# Mutating a minibinder against a bacterial glyoxalase

The target was a bacterial glyoxalase.

Target sequence: MPKAIPDGYHSLTPYLSLSDAAKAVEFYKAALGAVELYRLPMPGGKIAHGELQIGDSRLMYADEMPDWGNKSAKSYGGTPVGLCIYTENVEALAERFVKAGGKVVRPLENQFYGDRSGQFEDPEGYKWTLAQHVEDVSPEEMQRRMAKMGG

Starting binder: MSREEIERLIRELQRMQDELVAIGNEVSEVYQEIKRRLEEMIEEVGGEEAEELERLLEEAREVKKAILRAFNGIFVDIMWMIVNLVREEAAQ

This is the structural model for those sequences.
């Protein structure tokens, strides 16, 4: 019997349409520690399909074909979709992300719910929440913290 | 299926994708010429004739979109065939 979920995948795998996939892959390698699994070419030096390993997860991508209805975030002028990465060292990850050419949208800070997180934007225009769980906050403590912020 | 046979099939499927892209580019080029000509005619005439030509231009745009959307579907189907062959090869 074949495995319904192929080895190395989870039930959910993001698929990004990119304006310059080759360049974006170099950014994801440098910023996120992505390991390229393979890529399939198409005419014009573009990538028809590629896959990256990022930690325990995979990311699929392809170059856009806007006239065919496959548009990147840049071609749409933005995207409603954001990605979240939990890491064992969010400071180091954020530093690499920015050094590789990413932008800070919201700086890292400790959230009242126990995560240290911030929001960043990659050169393709996709949003990334970089996060590290640093504190287990009980529901009761959470409610106390929320009350203090409101009042 | 041997590794060599899998790789040969992948190359054949990639050739089919290359042909599809080439034909899709030709569809786009034909549409752009039609669009350019209709836009010239619309500026030359006016009134009711221009309105009819504008309707024709919109119909042409919709036909082009439908063709290329269908091409994208075929391209993606072939892409997944290739992806599954890559996975089969890796399992060896």
């Amino acid at each position: 019997m074949p495995k319904a979920i192929p080895d190395g995948y989870h039930s959910l795998t993001p698929y990004l349409s990119l304006s310059d996939a080759a360049k974006a892959v170099e950014f994801y390698k440098a910023a996120l520690g992505a390991v390229e699994l393979y890529r399939l070419p198409m005419p014009g030096g573009k990538i028809a399909h590629g896959e990256l390993q990022i930690g325990d997860s995979r990311l699929m991508y392809a170059d856009e074909m806007p006239d065919w209805g496959n548009k990147s975030a840049k071609s749409y002028g933005g995207t409603p979709v954001g990605l979240c990465i939990y890491t064992e060292n969010v400071e180091a990850l954020a530093e690499r992300f920015v050094k590789a050419g990413g932008k800070v949208v919201r700086p890292l800070e400790n959230q009242f719910y126990g995560d240290r997180s911030g929001q960043f934007e990659d050169p393709e225009g996709y949003k990334w929440t970089l996060a590290q769980h640093v504190e287990d906050v009980s529901p009761e403590e959470m409610q106390r913290r929320m009350a203090k912020m409101g009042g | 299926m041997s590794r060599e046979e899998i790789e040969r099939l992948i190359r054949e499927l990639q050739r089919m994708q290359d042909e599809l892209v080439a034909i899709g580019n030709e569809v786009s080029e034909v549409y752009q010429e039609i669009k350019r000509r209709l836009e010239e005619m619309i500026e030359e005439v006016g009134g009711e004739e221009a309105e009819e030509l504008e309707r024709l231009l919109e119909e042409a745009r919709e036909v082009k979109k439908a063709i290329l959307r269908a091409f994208n579907g075929i391209f993606v189907d072939i892409m997944w065939m290739i992806v599954n062959l890559v996975r089969e090869e890796a399992a060896q």

All structures and binding effects here are model predictions, so experiments might tell a different story.

## Trial 1: E29A + A60V + M79T + Q92M

Of these binder residues, only M79, on helix 2, had a steady contact, resting against target H49.

This form was predicted to grip the target about as tightly as the starting design, which remained the incumbent. T79 still reached H49 and the other positions stayed clear, suggesting that a short, branched side chain was enough at 79.

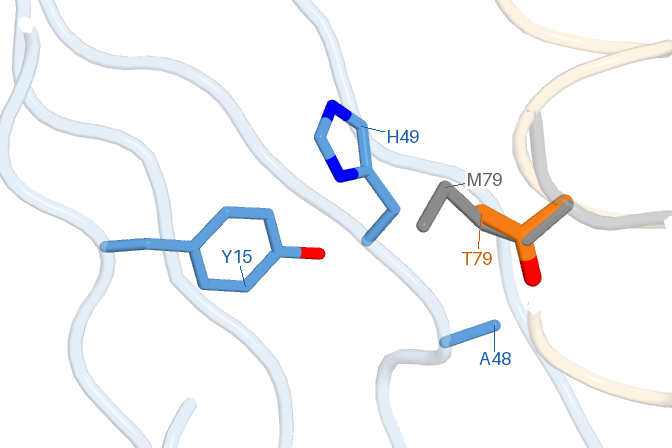
M79T beside target Y15, A48 and H49, with the old side chain gray, the new one orange and target residues blue. Throughout, dashed lines are the polar contacts of just the one model drawn; the text follows the consensus of the predictions, so the two can differ.

## Trial 2: F75L

Binder F75, on helix 2, lay against target M42, A48, M65 and W68.

The F75L binder was a weaker predicted hit than the incumbent and was dropped. Leucine kept M65 and W68 but lost M42 and A48. Hydrophobicity alone apparently wasn't enough, and spanning this patch probably took phenylalanine's reach and shape.

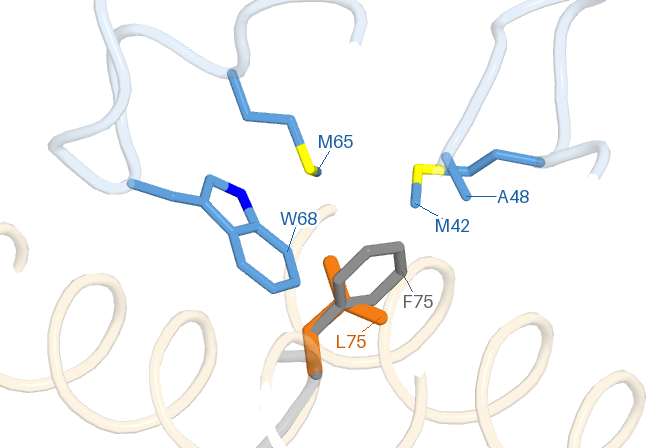
F75L with target M42, A48, M65 and W68.

## Trial 3: D18E + L20E + G24A + F75W

On binder helix 1, D18 touched target P43, L20 touched target W68, and G24 grazed that same ring. Binder F75 spanned the patch from M42 to W68.

For this variant, expected binding was far weaker than the incumbent's, and it was discarded. No reliable bound structure emerged. A charge beside W68 or an oversized ring at 75 could have been responsible, but neither was tested alone.

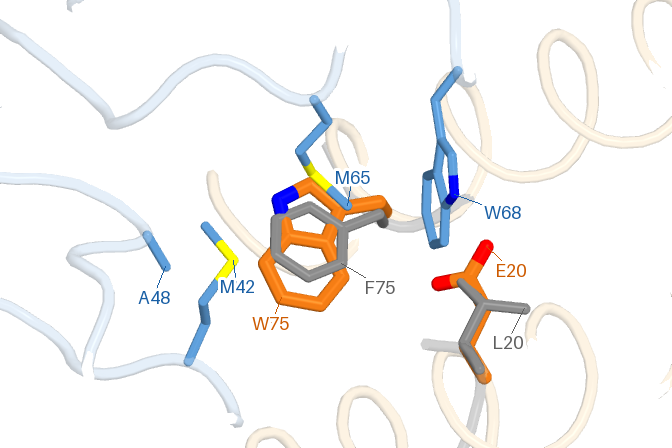
F75W and L20E near target M42, A48, M65 and W68.

## Trial 4: V21S + L68V + F71L + V86W

Binder V21 brushed target P43, M65 and W68. On helix 2, binder L68 and F71 both met target W68, with L68 also reaching D67, while V86 sat against target Y38.

The set was a large predicted loss for binding and was rejected. The binder could not be placed with confidence. Shrinking several neighbors of W68 while adding bulk beside Y38 may have spoiled the fit.

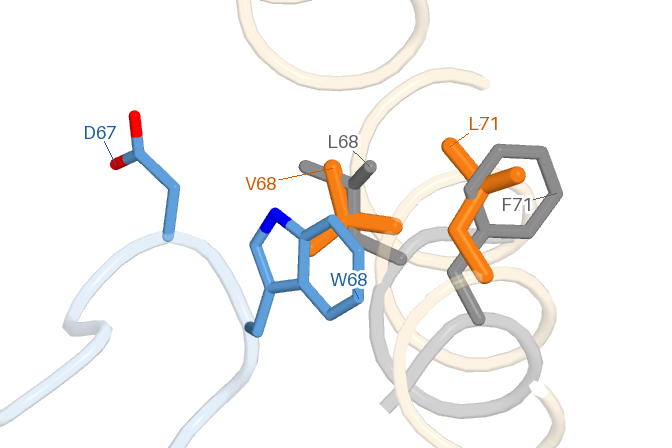
L68V and F71L beside target D67 and W68.

## Trial 5: V21L + M79H + V86Y

Binder V21 skimmed target P43, M65 and W68, M79 met target H49, and V86 met target Y38.

This form was modelled as gripping far less tightly, so the incumbent stayed. Without a trustworthy complex I could only guess at the cause: rigid rings at 79 and 86 may not have fitted where methionine and valine had.

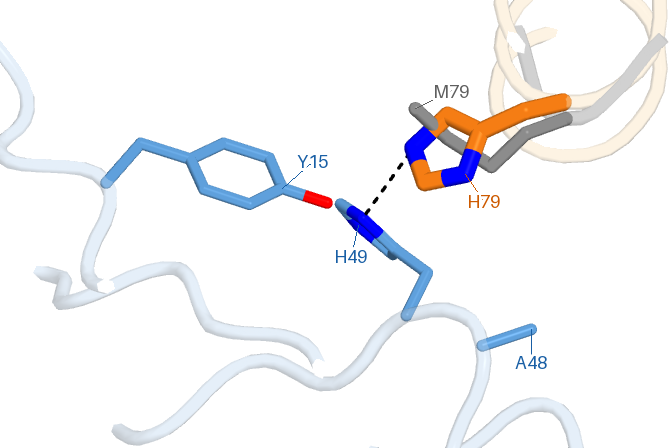
M79H with target Y15, A48 and H49.

## Trial 6: F71V + N72Y + F75V + R87F

Binder F71, N72 and F75 all touched target W68, with F75 also covering M42, A48 and M65. Farther along helix 2, R87 lay against target Y9 and hydrogen-bonded to it.

This binder came out as a weaker predicted hit and was set aside. V71 kept W68, and Y72 added target M65 and a hydrogen bond to target N70, but V75 had no steady contact. F87 touched target P6 and Y9 without the hydrogen bond. Binder L20 also lost W68, and binder W80 lost target M60. The new aromatic contacts probably couldn't repay these losses.

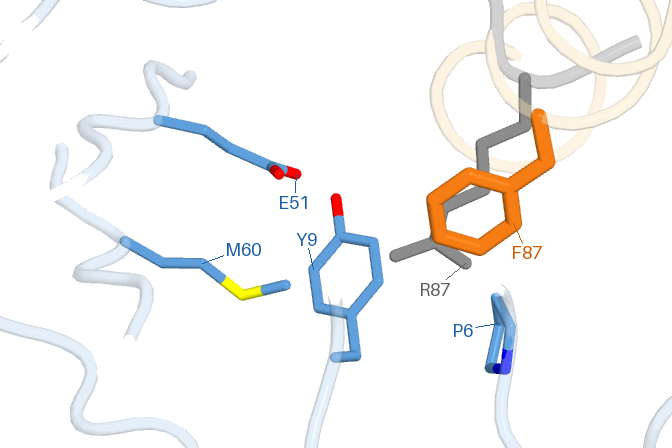
R87F with target P6, Y9, E51 and M60.

## Trial 7: F71L + N72P + F75L + M79L

Binder F71, N72 and F75 lined target W68, and M79 followed a turn later, against target H49.

Expected binding fell far below the incumbent's, and none of these mutations was kept. The binding mode was too uncertain to read. F75L had already hurt alone, and proline, which lacks the backbone NH for helical hydrogen bonding, plausibly disrupted helix 2.

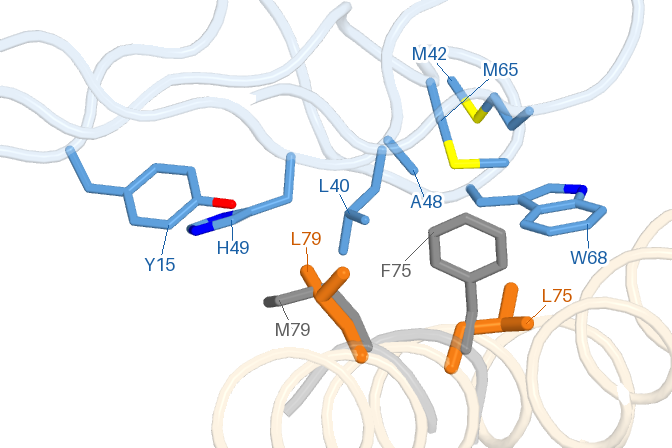
F75L and M79L with target residues including M42, A48, H49, M65 and W68.

## Trial 8: V21Y + N25E + Q32H + K65D

Binder V21 made only glancing contact with target P43, M65 and W68. N25 and Q32 on helix 1, and K65 on helix 2, had no steady partners.

The set was a predicted gain for binding and became the incumbent. Y21 settled against P43, M65 and W68, E25 hydrogen-bonded to W68, and H32 hydrogen-bonded to target D67. Binder S28 also gained contact and a hydrogen bond with D67, while binder L20 lost W68 and D65 stayed clear.

Tyrosine likely filled space that valine had left open, and glutamate could accept a hydrogen bond from the tryptophan's ring NH. Helix 1 became more engaged, though no single mutation could take the credit.

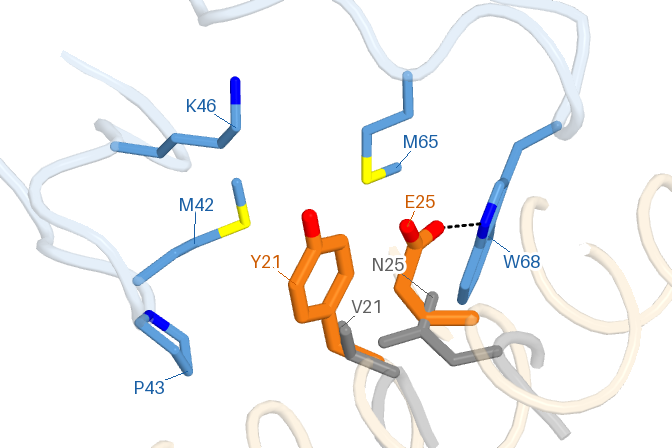
V21Y and N25E with target M42, P43, K46, M65 and W68.

## Trial 9: D18I + G24F + N72M + M79H

Binder D18 met target P43, G24 grazed target W68, N72 rested against that ring, and M79 touched target H49.

This form was predicted to hold the target far less tightly than the new incumbent and was abandoned. No dependable complex was obtained. Phenylalanine in place of glycine may have crowded W68. M79H had also appeared in trial 5's large loss, making it a suspect without isolating it.

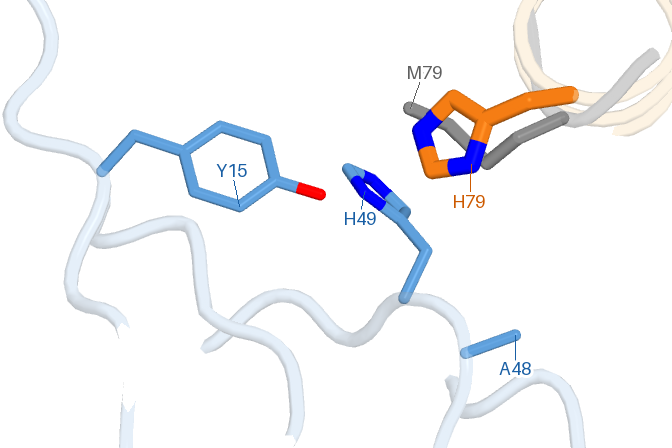
M79H near target Y15, A48 and H49.

## Trial 10: S28N + L68N + F71A

Binder S28 hydrogen-bonded to target D67, binder L68 touched D67 and W68, and F71 touched W68.

The resulting binder was a weaker predicted hit and wasn't kept. N28 preserved serine's interactions, and A71 still reached W68. N68 added hydrogen bonds to W68 and the D67 backbone, and binder W80 touched target Y15. However, binder E25 and H32 lost their hydrogen bonds. The asparagines may simply have displaced existing polar partners while costing leucine's hydrophobic surface.

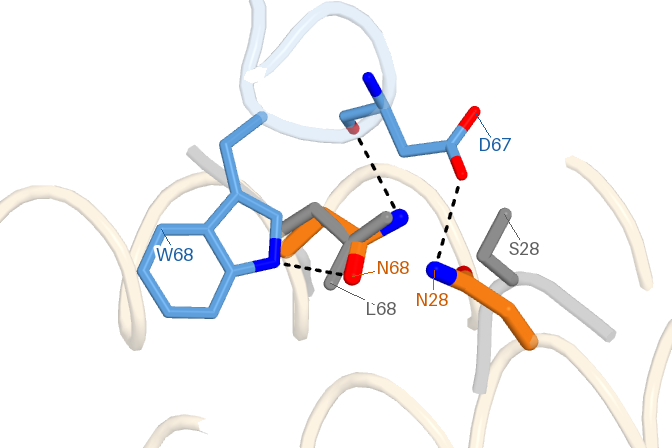
L68N and S28N beside target D67 and W68.

## Trial 11: K64R + F75V + I82Y + R87V

On binder helix 2, K64 brushed target D67, F75 covered its hydrophobic patch, and I82 met target L40. R87 hydrogen-bonded to target Y9 and, in this incumbent, formed a salt bridge with target E51.

For this variant, expected binding was far weaker, so it was discarded. Its position on the target was unresolved. Valine lacked both the reach of F75 and the polar end of R87, a plausible cause, though the other mutations could have contributed.

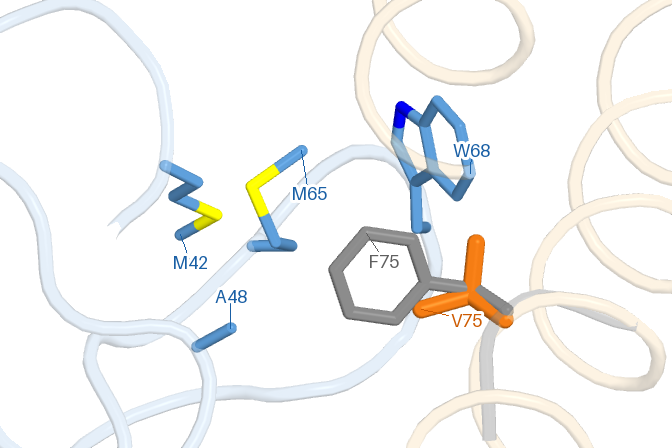
F75V with target M42, A48, M65 and W68.

## Trial 12: D18R + G24S + S28T + M79L

Binder D18 touched target P43, G24 skimmed target W68, S28 hydrogen-bonded to target D67, and M79 met target H49.

Together these were a predicted loss for binding, and the incumbent stood. S24 made fuller contact with W68 and L79 added target A48, but R18 and T28 only grazed their partners. Binder E25 and H32 lost their hydrogen bonds, and F71 lost W68. Extra bulk along helix 1 may have nudged it out of position.

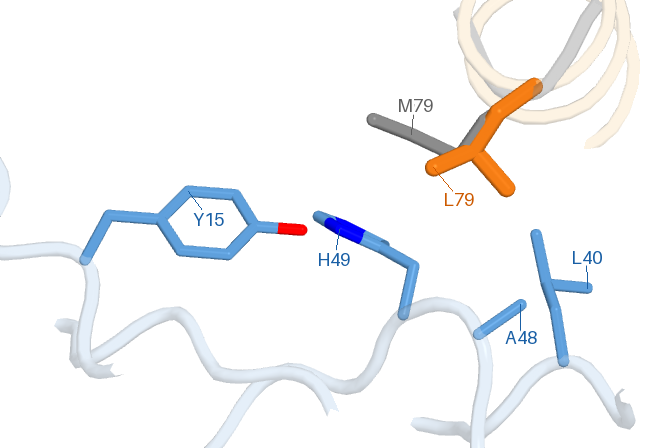
M79L with target Y15, L40, A48 and H49.

## Trial 13: V83Q

Binder V83, on helix 2, sat against target H49.

The V83Q form was predicted to grip less tightly and was dropped. Glutamine left H49 and hydrogen-bonded to target E51, while binder R87 shifted from target Y9 to P6. The new hydrogen bond apparently didn't compensate for losing valine's snug contact and the arginine's hold on Y9.

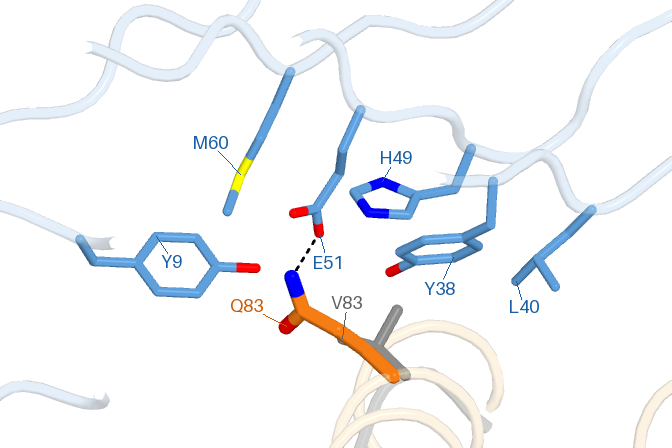
V83Q among target Y9, Y38, L40, H49, E51 and M60.

## Trial 14: S28A + F71A + M79V

Binder S28 hydrogen-bonded to target D67, F71 touched target W68, and M79 touched target H49.

This binder was a stronger predicted hit and took over as the incumbent. Each smaller residue kept its partner, although A28 could no longer hydrogen-bond, and binder L20 regained W68. Trimming may have let the helices seat better, and alanine favors helix formation. F71A had also been in trial 10's weaker set, so the credit belonged to the combination.

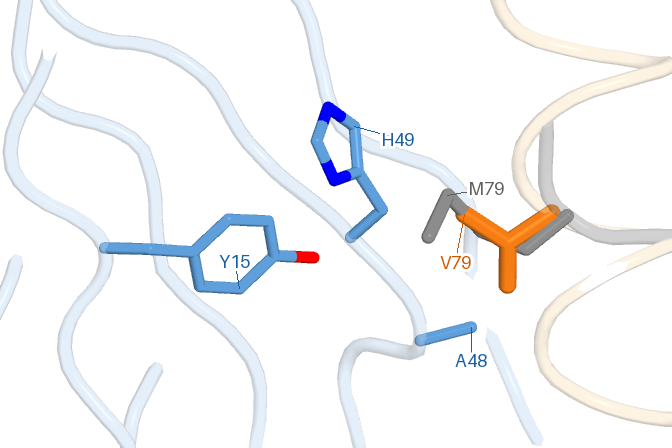
M79V beside target Y15, A48 and H49.

## Trial 15: K64Y + V79L + R87K

Binder K64 brushed target D67, V79 met target H49, and R87 hydrogen-bonded to target Y9.

Expected binding was weaker than the incumbent's, so these mutations were left behind. Y64 hydrogen-bonded to D67, L79 added target A48, and K87 traded the Y9 hydrogen bond for a salt bridge with target E51. Meanwhile binder F75 lost target M42 and A48, and binder E25 came close to the similarly charged D67. Leucine may have competed with F75 for room, although it hadn't displaced those contacts in trial 12.

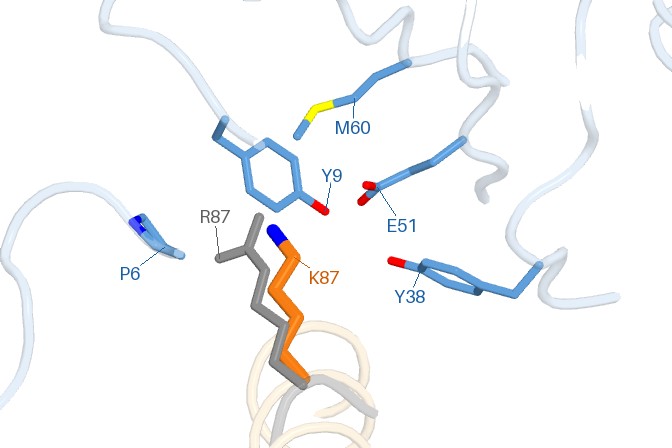
R87K with target P6, Y9, Y38, E51 and M60.

## Trial 16: L20T

Binder L20, on helix 1, leaned against target W68.

L20T was a predicted loss for binding and was rejected. The shorter, more polar threonine hardly reached W68, and binder F75 lost that ring too. Leucine probably helped hold the hydrophobic cluster together.

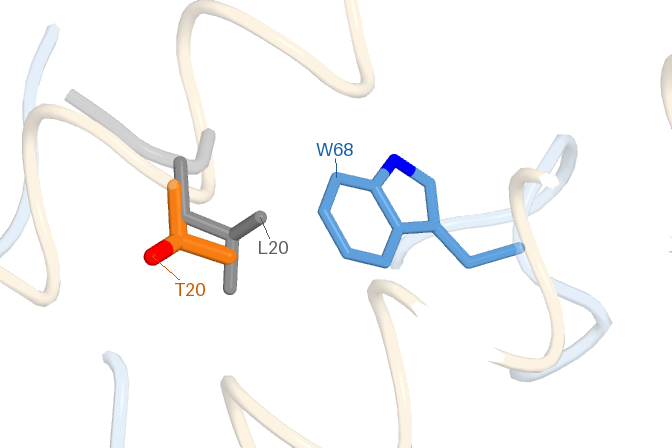
L20T beside target W68.

## Trial 17: M81Q

Binder M81, on helix 2, had no steady contact with the target.

The M81Q form was predicted to grip more tightly and became the incumbent. Q81 made no steady contact either, so the interface didn't explain the gain. An effect on the binder's own fold or surface was possible.

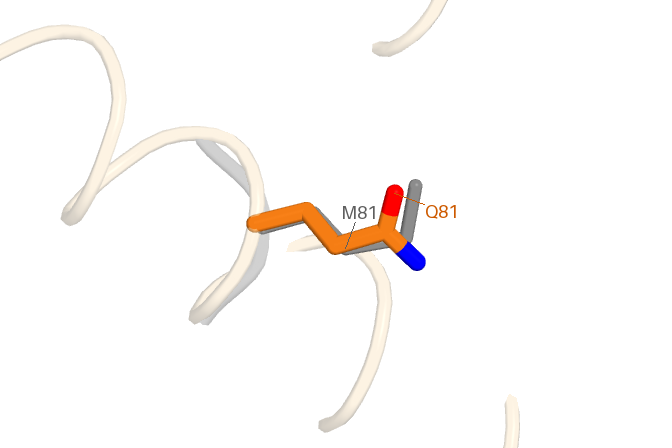
M81Q, with no target residue close enough to be drawn.

## The final design

The best design carried V21Y + N25E + S28A + Q32H + K65D + F71A + M79V + M81Q. It was predicted to bind far better than the start, with a confidently modelled interface.

Final binder: MSREEIERLIRELQRMQDELYAIGEEVAEVYHEIKRRLEEMIEEVGGEEAEELERLLEEAREVKDAILRAANGIFVDIVWQIVNLVREEAAQ

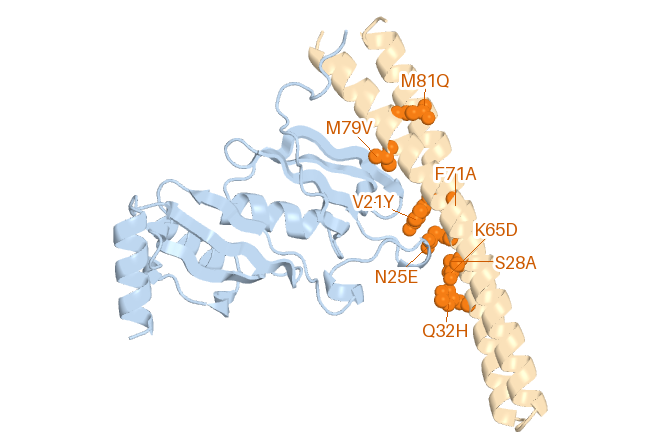
The final complex, with the target pale blue, the binder pale orange and side chains that differ from the start as orange spheres.

## What this target wants

The predictions favored a close-fitting cluster around target W68, formed by binder L20, Y21, L68, A71, N72 and F75. Single mutations supported leucine at 20 and phenylalanine at 75, which also reached target M42, A48 and M65. Binder E25 and H32 supplied hydrogen bonds to target W68 and D67, with a small A28 between them. The evidence for the new residues at these positions came only from combinations.

Farther along helix 2, the predictions favored compact, branched side chains at 79 and 83 against target H49, and arginine at 87 for target Y9. Binder W80, I82 and V86 covered target M60, L40 and Y38 respectively. Away from the interface, glutamine was preferred to methionine at 81.

The predictions argued against shrinking binder residues 20 or 75 and against glutamine at 83. More tentatively, they disfavored proline within helix 2, added bulk at 24, and rings at 79 or 86. Above all, an extra hydrogen bond or salt bridge was generally a poor trade when it came with the loss of established contacts.